Engineer: The target is the RecQ mediated genome instability protein 1 N-terminal domain-containing protein from Albugo, possibly just one domain of it: MSADTTAKVFLAQLSACVHLAGQTKLNGKSVSRFWIQGIVVWLTSDSEECVIDDGSGLILIDLRHFNRAKPSDYAYTITVGEYWMFIGPLRPHILTQMEQKDVMRIEHGLLAHQMINLNDIAQERETLWFLEVTEYWRNVL

The starting design is an 81-residue minibinder: SKREIILDKVYIAIKILRHPRYSSAVMIFLGLAMIIVYLRDGILTKEEYEEFYNKIMDIARSKGIDIEEVERLLKEYLENQ

In silico complex, binder last:
């Protein structure tokens, strides 16, 4: 019985993922969910999608699942420029209005299962994230 | 191979250090610590290490990062090994 695996990644690593038979592998390891962190650089007017930039790449975050699953009295706001974390599985690439306008190139999508606003401690969390990702892959490889 | 995967991570890390948002003396120091560890693990050759070291320090200088602070952090790191 395989445990759920959550990999800490820089977004540029996602180009090395292989998707086969409903499984995602990165560098030979099966990964069910990805943990990513970065700055929100775009948010749709309906607040159902946002784009994260971690300095290595961009990812589209689908917020619909989280919005449906959260308690009805839970409120949150995502603001462009804030530092956030998201955890969830990869989604197939989605052609966005931003790509149609040639404003952004987004290679990957992630369905948000969990998310946390880290903006109050963004500088500390940015530096810690650099270490956490590098140590994660040093230990797993 | 493990070496190729680690080299990709080094290049990705260097891309992050170039990014205007994600640069500070602490981040530069962590990049240097990363390549020191990989050199000690035998994954980087001395020539590769020196090349990456120079790239990271060039990034720091181009961004006006406090080099003295980077060197202080690195010295403290090495003393606590």
């Amino acid at each position: 019985m395989s445990a759920d695996t959550t990999a800490k990644v820089f977004l540029a690593q996602l180009s090395a993922c292989v998707h086969l038979a409903g499984q995602t592998k990165l560098n030979g390891k099966s990964v069910s969910r990805f943990w990513i962190q970065g700055i929100v650089v775009w948010l749709t007017s309906d607040s159902e999608e946002c784009v994260i930039d971690d300095g290595s790449g961009l990812i589209l975050i689908d917020l619909r699942h989280f919005n449906r699953a959260k308690p009805s009295d839970y409120a949150y706001t995502i603001t462009v420029g804030e530092y956030w974390m998201f955890i969830g599985p990869l989604r197939p690439h989605i052609l966005t209005q931003m790509e149609q306008k040639d404003v952004m190139r987004i290679e990957h999508g992630l369905l948000a299962h969990q998310m946390i606003n880290l903006n109050d401690i963004a500088q500390e969390r940015e530096t810690l994230w650099f270490l956490e990702v590098t140590e994660y892959w040093r230990n797993v490889l | 191979s493990k070496r190729e995967i680690i080299l990709d991570k080094v290049y990705i890390a260097i891309k992050i250090l170039r990014h205007p948002r994600y640069s500070s003396a602490v981040m530069i120091f962590l990049g240097l610590a990363m390549i020191i560890v990989y050199l000690r693990d035998g994954i980087l050759t001395k020539e590769e290490y020196e090349e990456f070291y120079n790239k990271i320090m060039d990034i720091a200088r181009s961004k006006g990062i406090d080099i003295e602070e980077v060197e202080r952090l690195l010295k403290e790191y090495l003393e606590n090994q």

Where does it sit?

Analyst: Two binder helices and their connecting loop cover the target's helical face around Thr127, Phe130 and Arg138, along with Phe10, Ile39 and the stretch from Asp53 to Ser56. Every structure here is computed, as is every verdict on whether a mutation strengthens, weakens or preserves binding.

Engineer: Take p.His19Gln. The binder's loop histidine hydrogen-bonds to target Asp53 and rests on Gly55.

Analyst: The calculation disfavors it. Glutamine stays against Gly55 and bonds to its backbone, but gives up Asp53. Histidine probably suits that acidic partner better, so the starting design stays.

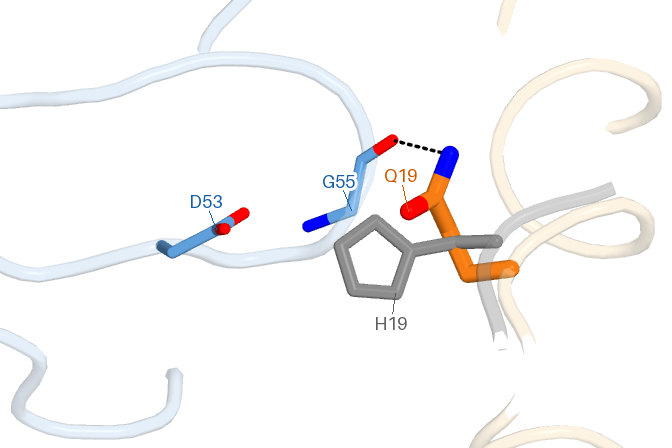
The site of p.His19Gln with target Asp53 and Gly55, showing the old side chain in gray, the new in orange and target residues in blue. The close-ups each come from a single predicted structure, whose polar contacts are dashed; the text counts only contacts that most of the models share.

Engineer: What about p.Met27Leu with p.Ile43Thr? Met27, in the binder's second helix, lies against target Thr127 and Phe130; Ile43, in a loop, has no lasting partner.

Analyst: Together they are predicted to be harmless, though neither is kept. Leucine covers the same two residues, plausibly as an equivalent hydrophobic filler, and Thr43 stays clear of the target. Binder Asp41 loses its salt bridge to target Arg138 at no evident net cost.

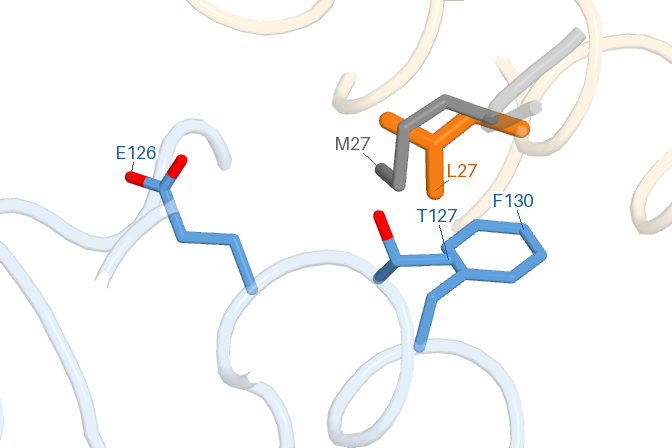
The site of p.Met27Leu with target Glu126, Thr127 and Phe130.

Engineer: And p.Leu30Gly? That leucine, one helical turn along, also leans on target Thr127 and Phe130.

Analyst: It comes out ahead in the prediction and becomes the best design so far. Glycine hardly reaches either residue, but its neighbors rearrange: binder Val26 meets target Gln123, Phe29 meets Thr127, and Met27 trades Thr127 for Glu126. Removing bulk may let the helix settle more comfortably.

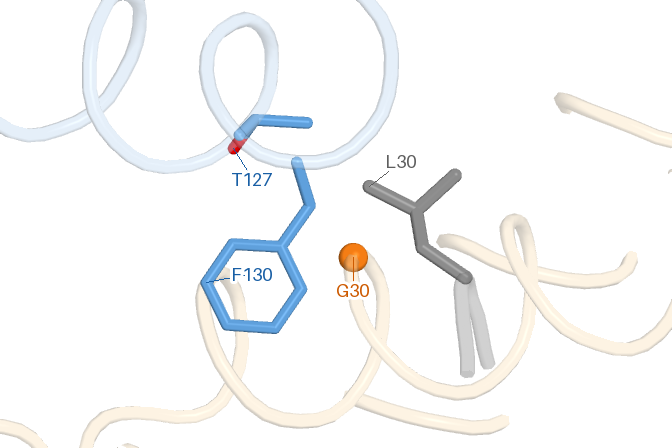
The site of p.Leu30Gly with target Thr127 and Phe130.

Engineer: Consider p.Tyr22His with p.Val37Met. The loop's Tyr22 hydrogen-bonds to the backbones of target Ile39 and Asp53, nestling against both, plus Asp54 and Gly55. Val37, in the second helix, touches target Thr134 and Arg138.

Analyst: This mutant is predicted to bind much worse. His22 only grazes Asp54 and Glu126, while Met37 retains just Arg138. The smaller ring probably cannot reach tyrosine's backbone partners, although either mutation could contribute.

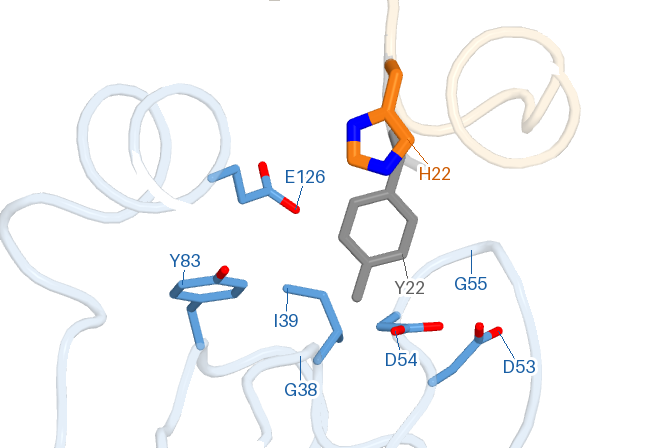
The site of p.Tyr22His with target Gly38, Ile39, Asp53, Asp54, Gly55, Tyr83 and Glu126.

Engineer: How about p.Lys2Arg with p.Met34Asn? Lys2, in the first helix, rests on target Leu141, and Met34, in the second, on target Phe10 and Thr134.

Analyst: The pair is strongly disfavored by the calculation. Arg2 adds a hydrogen bond to the Leu141 backbone and Asn34 makes one to Arg138, but methionine's packing disappears. New polar bonds may be poor compensation for nonpolar contact, though the two effects cannot be separated.

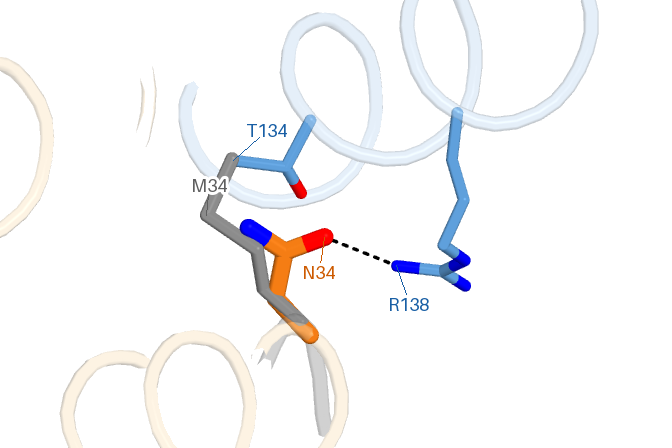
The site of p.Met34Asn with target Thr134 and Arg138, the old binder overlaid on the new pose.

Engineer: Suppose we combine p.Tyr22Arg and p.Val37Ala, replacing the tyrosine bonded to target Ile39 and Asp53 and the valine against Thr134 and Arg138.

Analyst: That falls far behind in the prediction. Arg22 forms a salt bridge with Glu126 and bonds to the Asp54 backbone, but abandons tyrosine's hydrogen bonds; Ala37 keeps only Arg138. Charge seems no substitute for the ring's fit, though position 37 again changes alongside it.

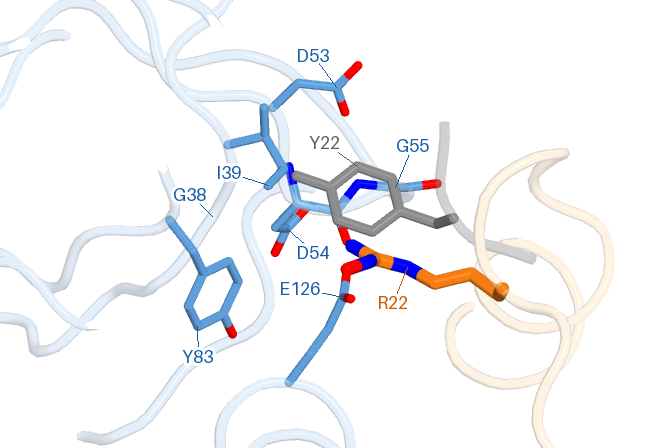
The site of p.Tyr22Arg with target Gly38, Ile39, Asp53, Asp54, Gly55, Tyr83 and Glu126.

Engineer: What of p.Val26Leu with p.Met27Leu? Val26, in the second helix, touches target Gln123, and Met27 now contacts Glu126 and Phe130.

Analyst: The calculation favors this mutant, making it the best design so far. Leu27 keeps methionine's partners. Leu26 spans Gln123 and Thr127, and its backbone hydrogen-bonds to Thr127. That extra reach is the likelier cause, since Leu27 appeared earlier in a neutral pair, but neither is isolated.

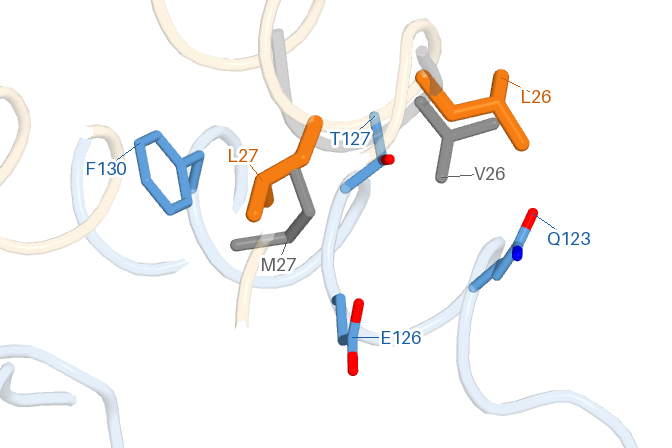
The sites of p.Val26Leu and p.Met27Leu with target Gln123, Glu126, Thr127 and Phe130.

Engineer: Now p.Ala13Leu with p.Arg21Lys. Ala13, in the first helix, sits against target Phe130; the loop's Arg21 merely brushes target Ile39 and Val41.

Analyst: They are predicted to be very harmful together. Leu13 still meets Phe130, Lys21 settles on Ile39, and binder Val37 leaves target Thr134. Those contacts hardly explain so large a drop; leucine may crowd a space sized for alanine.

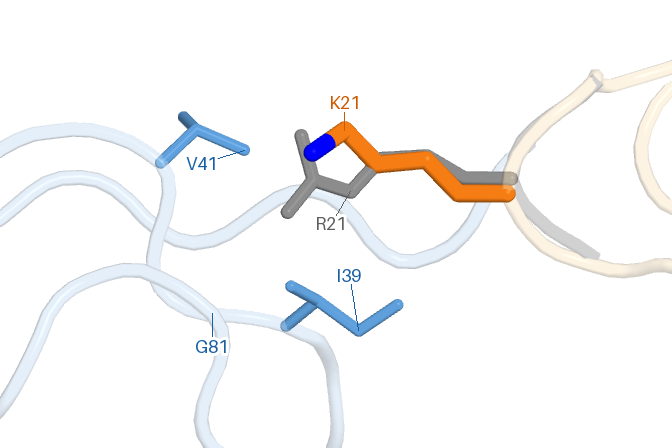
The site of p.Arg21Lys with target Ile39, Val41 and Gly81.

Engineer: And p.Ile5Leu with p.Ile16Tyr, both in the first helix? Ile5 contacts target Asn27 and Leu141, while Ile16 fits among Phe10, Gly55, Ser56 and Phe130.

Analyst: Predicted binding is far worse, and the binder cannot be placed reliably enough to read new contacts. Tyrosine may be too large for that enclosed spot, but Leu5 cannot be excluded.

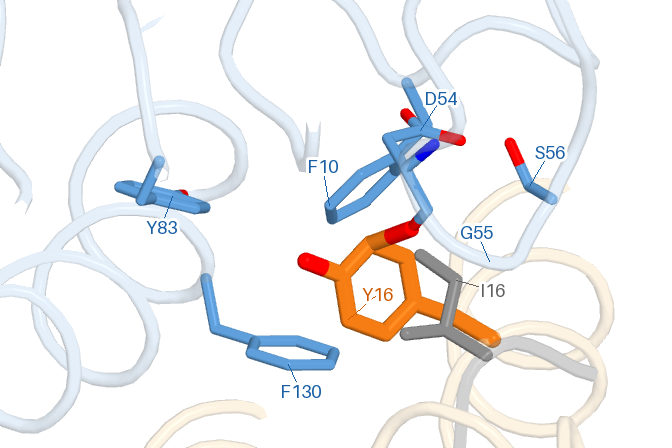
The site of p.Ile16Tyr with target Phe10, Asp54, Gly55, Ser56, Tyr83 and Phe130.

Engineer: What does p.Met34Val do alone? The methionine currently lies on target Thr134.

Analyst: It comes out roughly level in the prediction, so Met34 stays. Valine touches Phe130 and Thr134, while binder Val37 loses Thr134. A shorter nonpolar side chain apparently serves equally well.

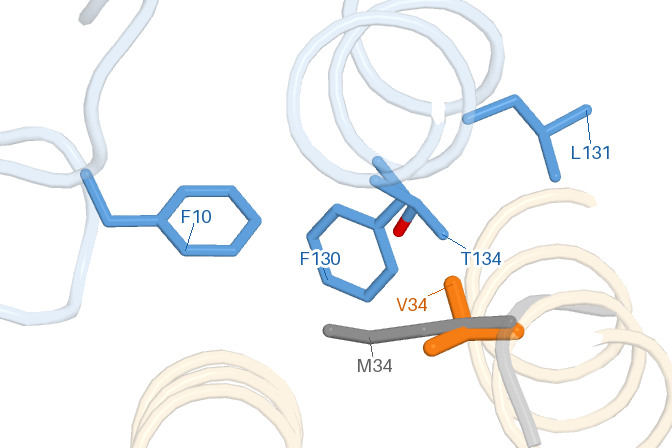
The site of p.Met34Val with target Phe10, Phe130, Leu131 and Thr134.

Engineer: Take p.Ile16Leu with p.Val37Phe. Ile16 sits between target Phe10, Phe130, Gly55 and Ser56, and Val37 against Thr134 and Arg138.

Analyst: The calculation disfavors them heavily. Leu16 loses Ser56, Phe37 only skims Glu135 and Arg138, and binder Tyr22 no longer packs against target Asp53. Isoleucine's exact shape may matter, or the bulky ring may fit badly.

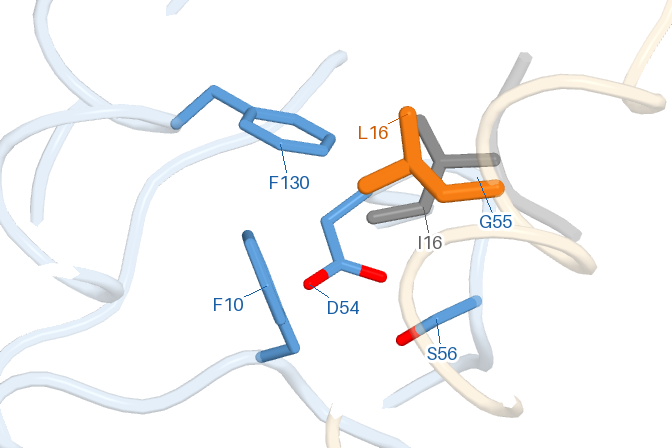
The site of p.Ile16Leu with target Phe10, Asp54, Gly55, Ser56 and Phe130.

Engineer: How does p.Arg21Lys fare with p.Leu26Met? Arg21 grazes target Ile39 and Val41; Leu26 covers Gln123 and Thr127, with a backbone bond to the latter.

Analyst: This mutant is predicted to bind worse. Met26 preserves all of leucine's contacts and Lys21 rests on Ile39, so the contacts offer no clear explanation. Methionine's flexibility could cost something, but lysine also features in both disfavored mutants that change position 21.

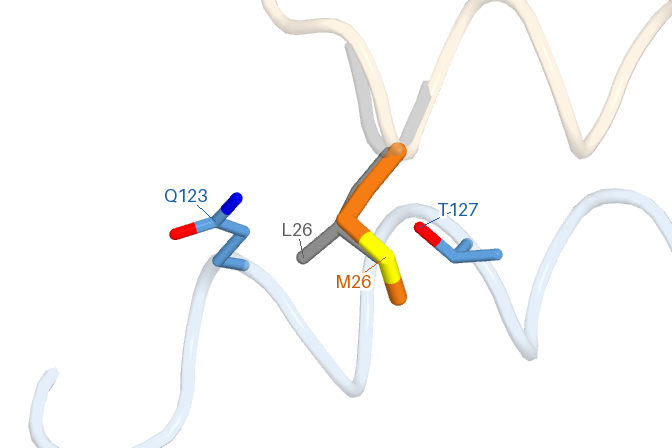
The site of p.Leu26Met with target Gln123 and Thr127.

Engineer: Consider p.Ala33Val with p.Tyr38Thr, in the second helix. Ala33 scarcely reaches target Leu131, and Tyr38 leans on Thr134.

Analyst: The combination is predicted to be helpful and becomes the best design so far. Val33 packs against Leu131, whereas Thr38 makes little contact with Thr134. Binder Val37 leaves the interface, but Lys2 and Ile6 gain target Arg138, and Ile6 also gains Trp137. Better hydrophobic filling, less bulk, or both may reseat the helices.

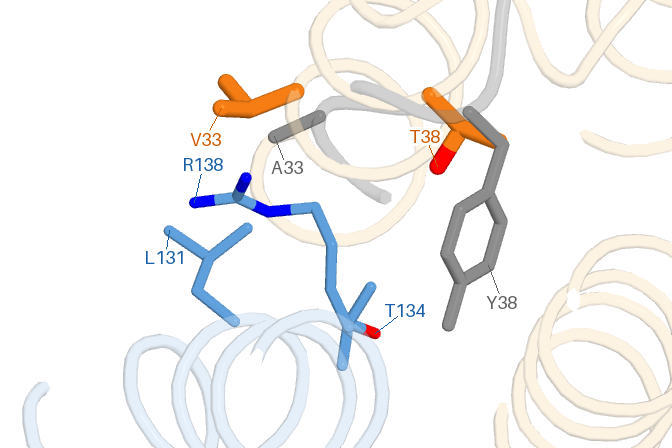
The sites of p.Tyr38Thr and p.Ala33Val with target Leu131, Thr134 and Arg138.

Engineer: What about p.His19Gln on this background? Histidine still bonds to target Asp53 and touches Gly55.

Analyst: Here it lands far behind in the prediction. Glutamine retains only the Gly55 packing. Binder Lys15 loses target Ser56 and Tyr22 loses its bond to Ile39, despite new bonds elsewhere. Histidine probably positions the surrounding loop as well.

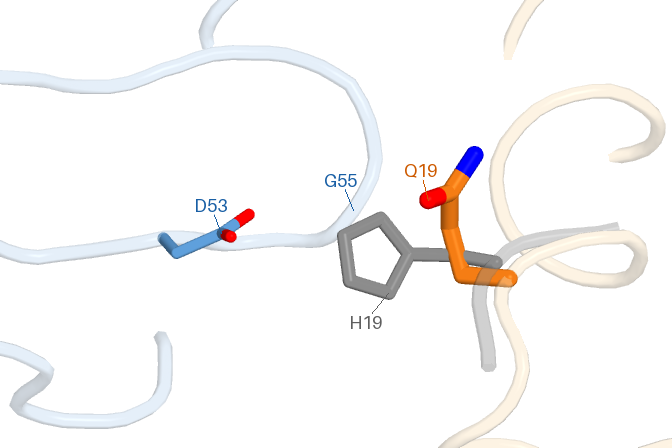
The site of p.His19Gln with target Asp53 and Gly55.

Engineer: And p.Ala13Ile with p.Ser24Pro? Ala13 meets target Phe130, while the loop's Ser24 has no stable partner.

Analyst: The pair is disfavored by the calculation. Ile13 adds Phe10 and Pro24 stays off the target, but binder Leu26 loses its packing and hydrogen bond with target Thr127. Extra bulk could push the binder away, or proline could distort the loop.

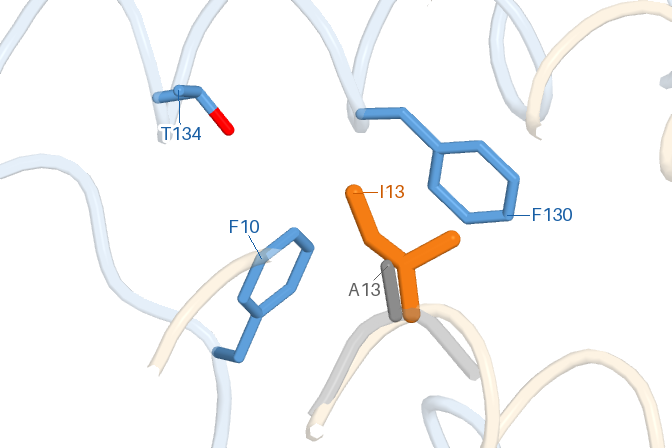
The site of p.Ala13Ile with target Phe10, Phe130 and Thr134.

Engineer: Suppose p.His19Gln accompanies p.Ser24Pro, replacing the histidine on target Asp53 and Gly55 and the serine with no steady contact.

Analyst: That mutant is predicted to bind much worse. Gln19 keeps only Gly55, and Pro24 finds no partner. Binder Arg21 gains a salt bridge to target Glu126, but Tyr22 swaps both its backbone partners for Gly81. Glutamine alone already gives a large drop, so proline need not be responsible.

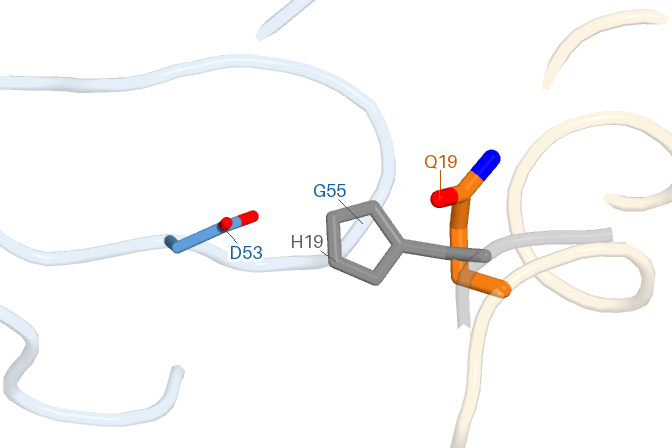
The site of p.His19Gln with target Asp53 and Gly55.

Engineer: Which design is best overall?

Analyst: The one carrying p.Val26Leu, p.Met27Leu, p.Leu30Gly, p.Ala33Val and p.Tyr38Thr. It is predicted to bind far better than the start, with a confidently modelled interface: SKREIILDKVYIAIKILRHPRYSSALLIFGGLVMIIVTLRDGILTKEEYEEFYNKIMDIARSKGIDIEEVERLLKEYLENQ

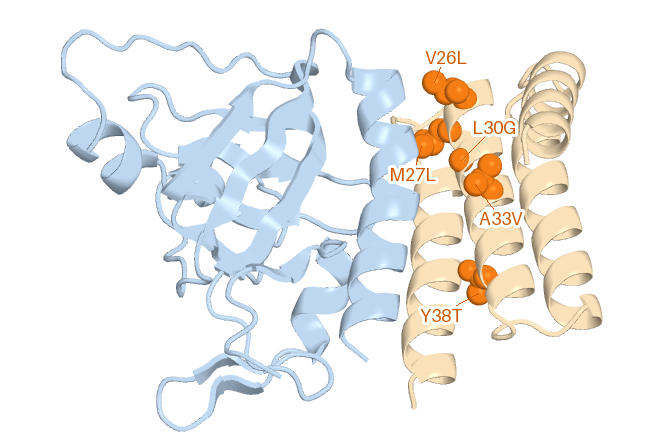
The whole final complex, with the target pale blue, the binder pale orange and side chains that differ from the start as orange spheres.

Engineer: So what does this target want from a binder?

Analyst: The predictions favor a precise polar fit in the binder's loop, with His19 bonded to target Asp53 and Tyr22 to the backbones of Ile39 and Asp53. Around target Phe10 and Phe130, they favor small Ala13 and branched Ile16. On the binder's second helix, they favor leucines at 26 and 27 across target Gln123 to Phe130, glycine at 30, valine at 33 against Leu131 paired with threonine at 38, and methionine or valine at 34 against Thr134.

The clearest thing to avoid is glutamine at 19. Replacing Tyr22, Ile16 or Val37, enlarging Ala13, and introducing Lys21, Pro24 or Asn34 also look unfavorable, though that evidence comes only from paired mutations. A new hydrogen bond or salt bridge does not by itself improve predicted binding when existing packing is lost.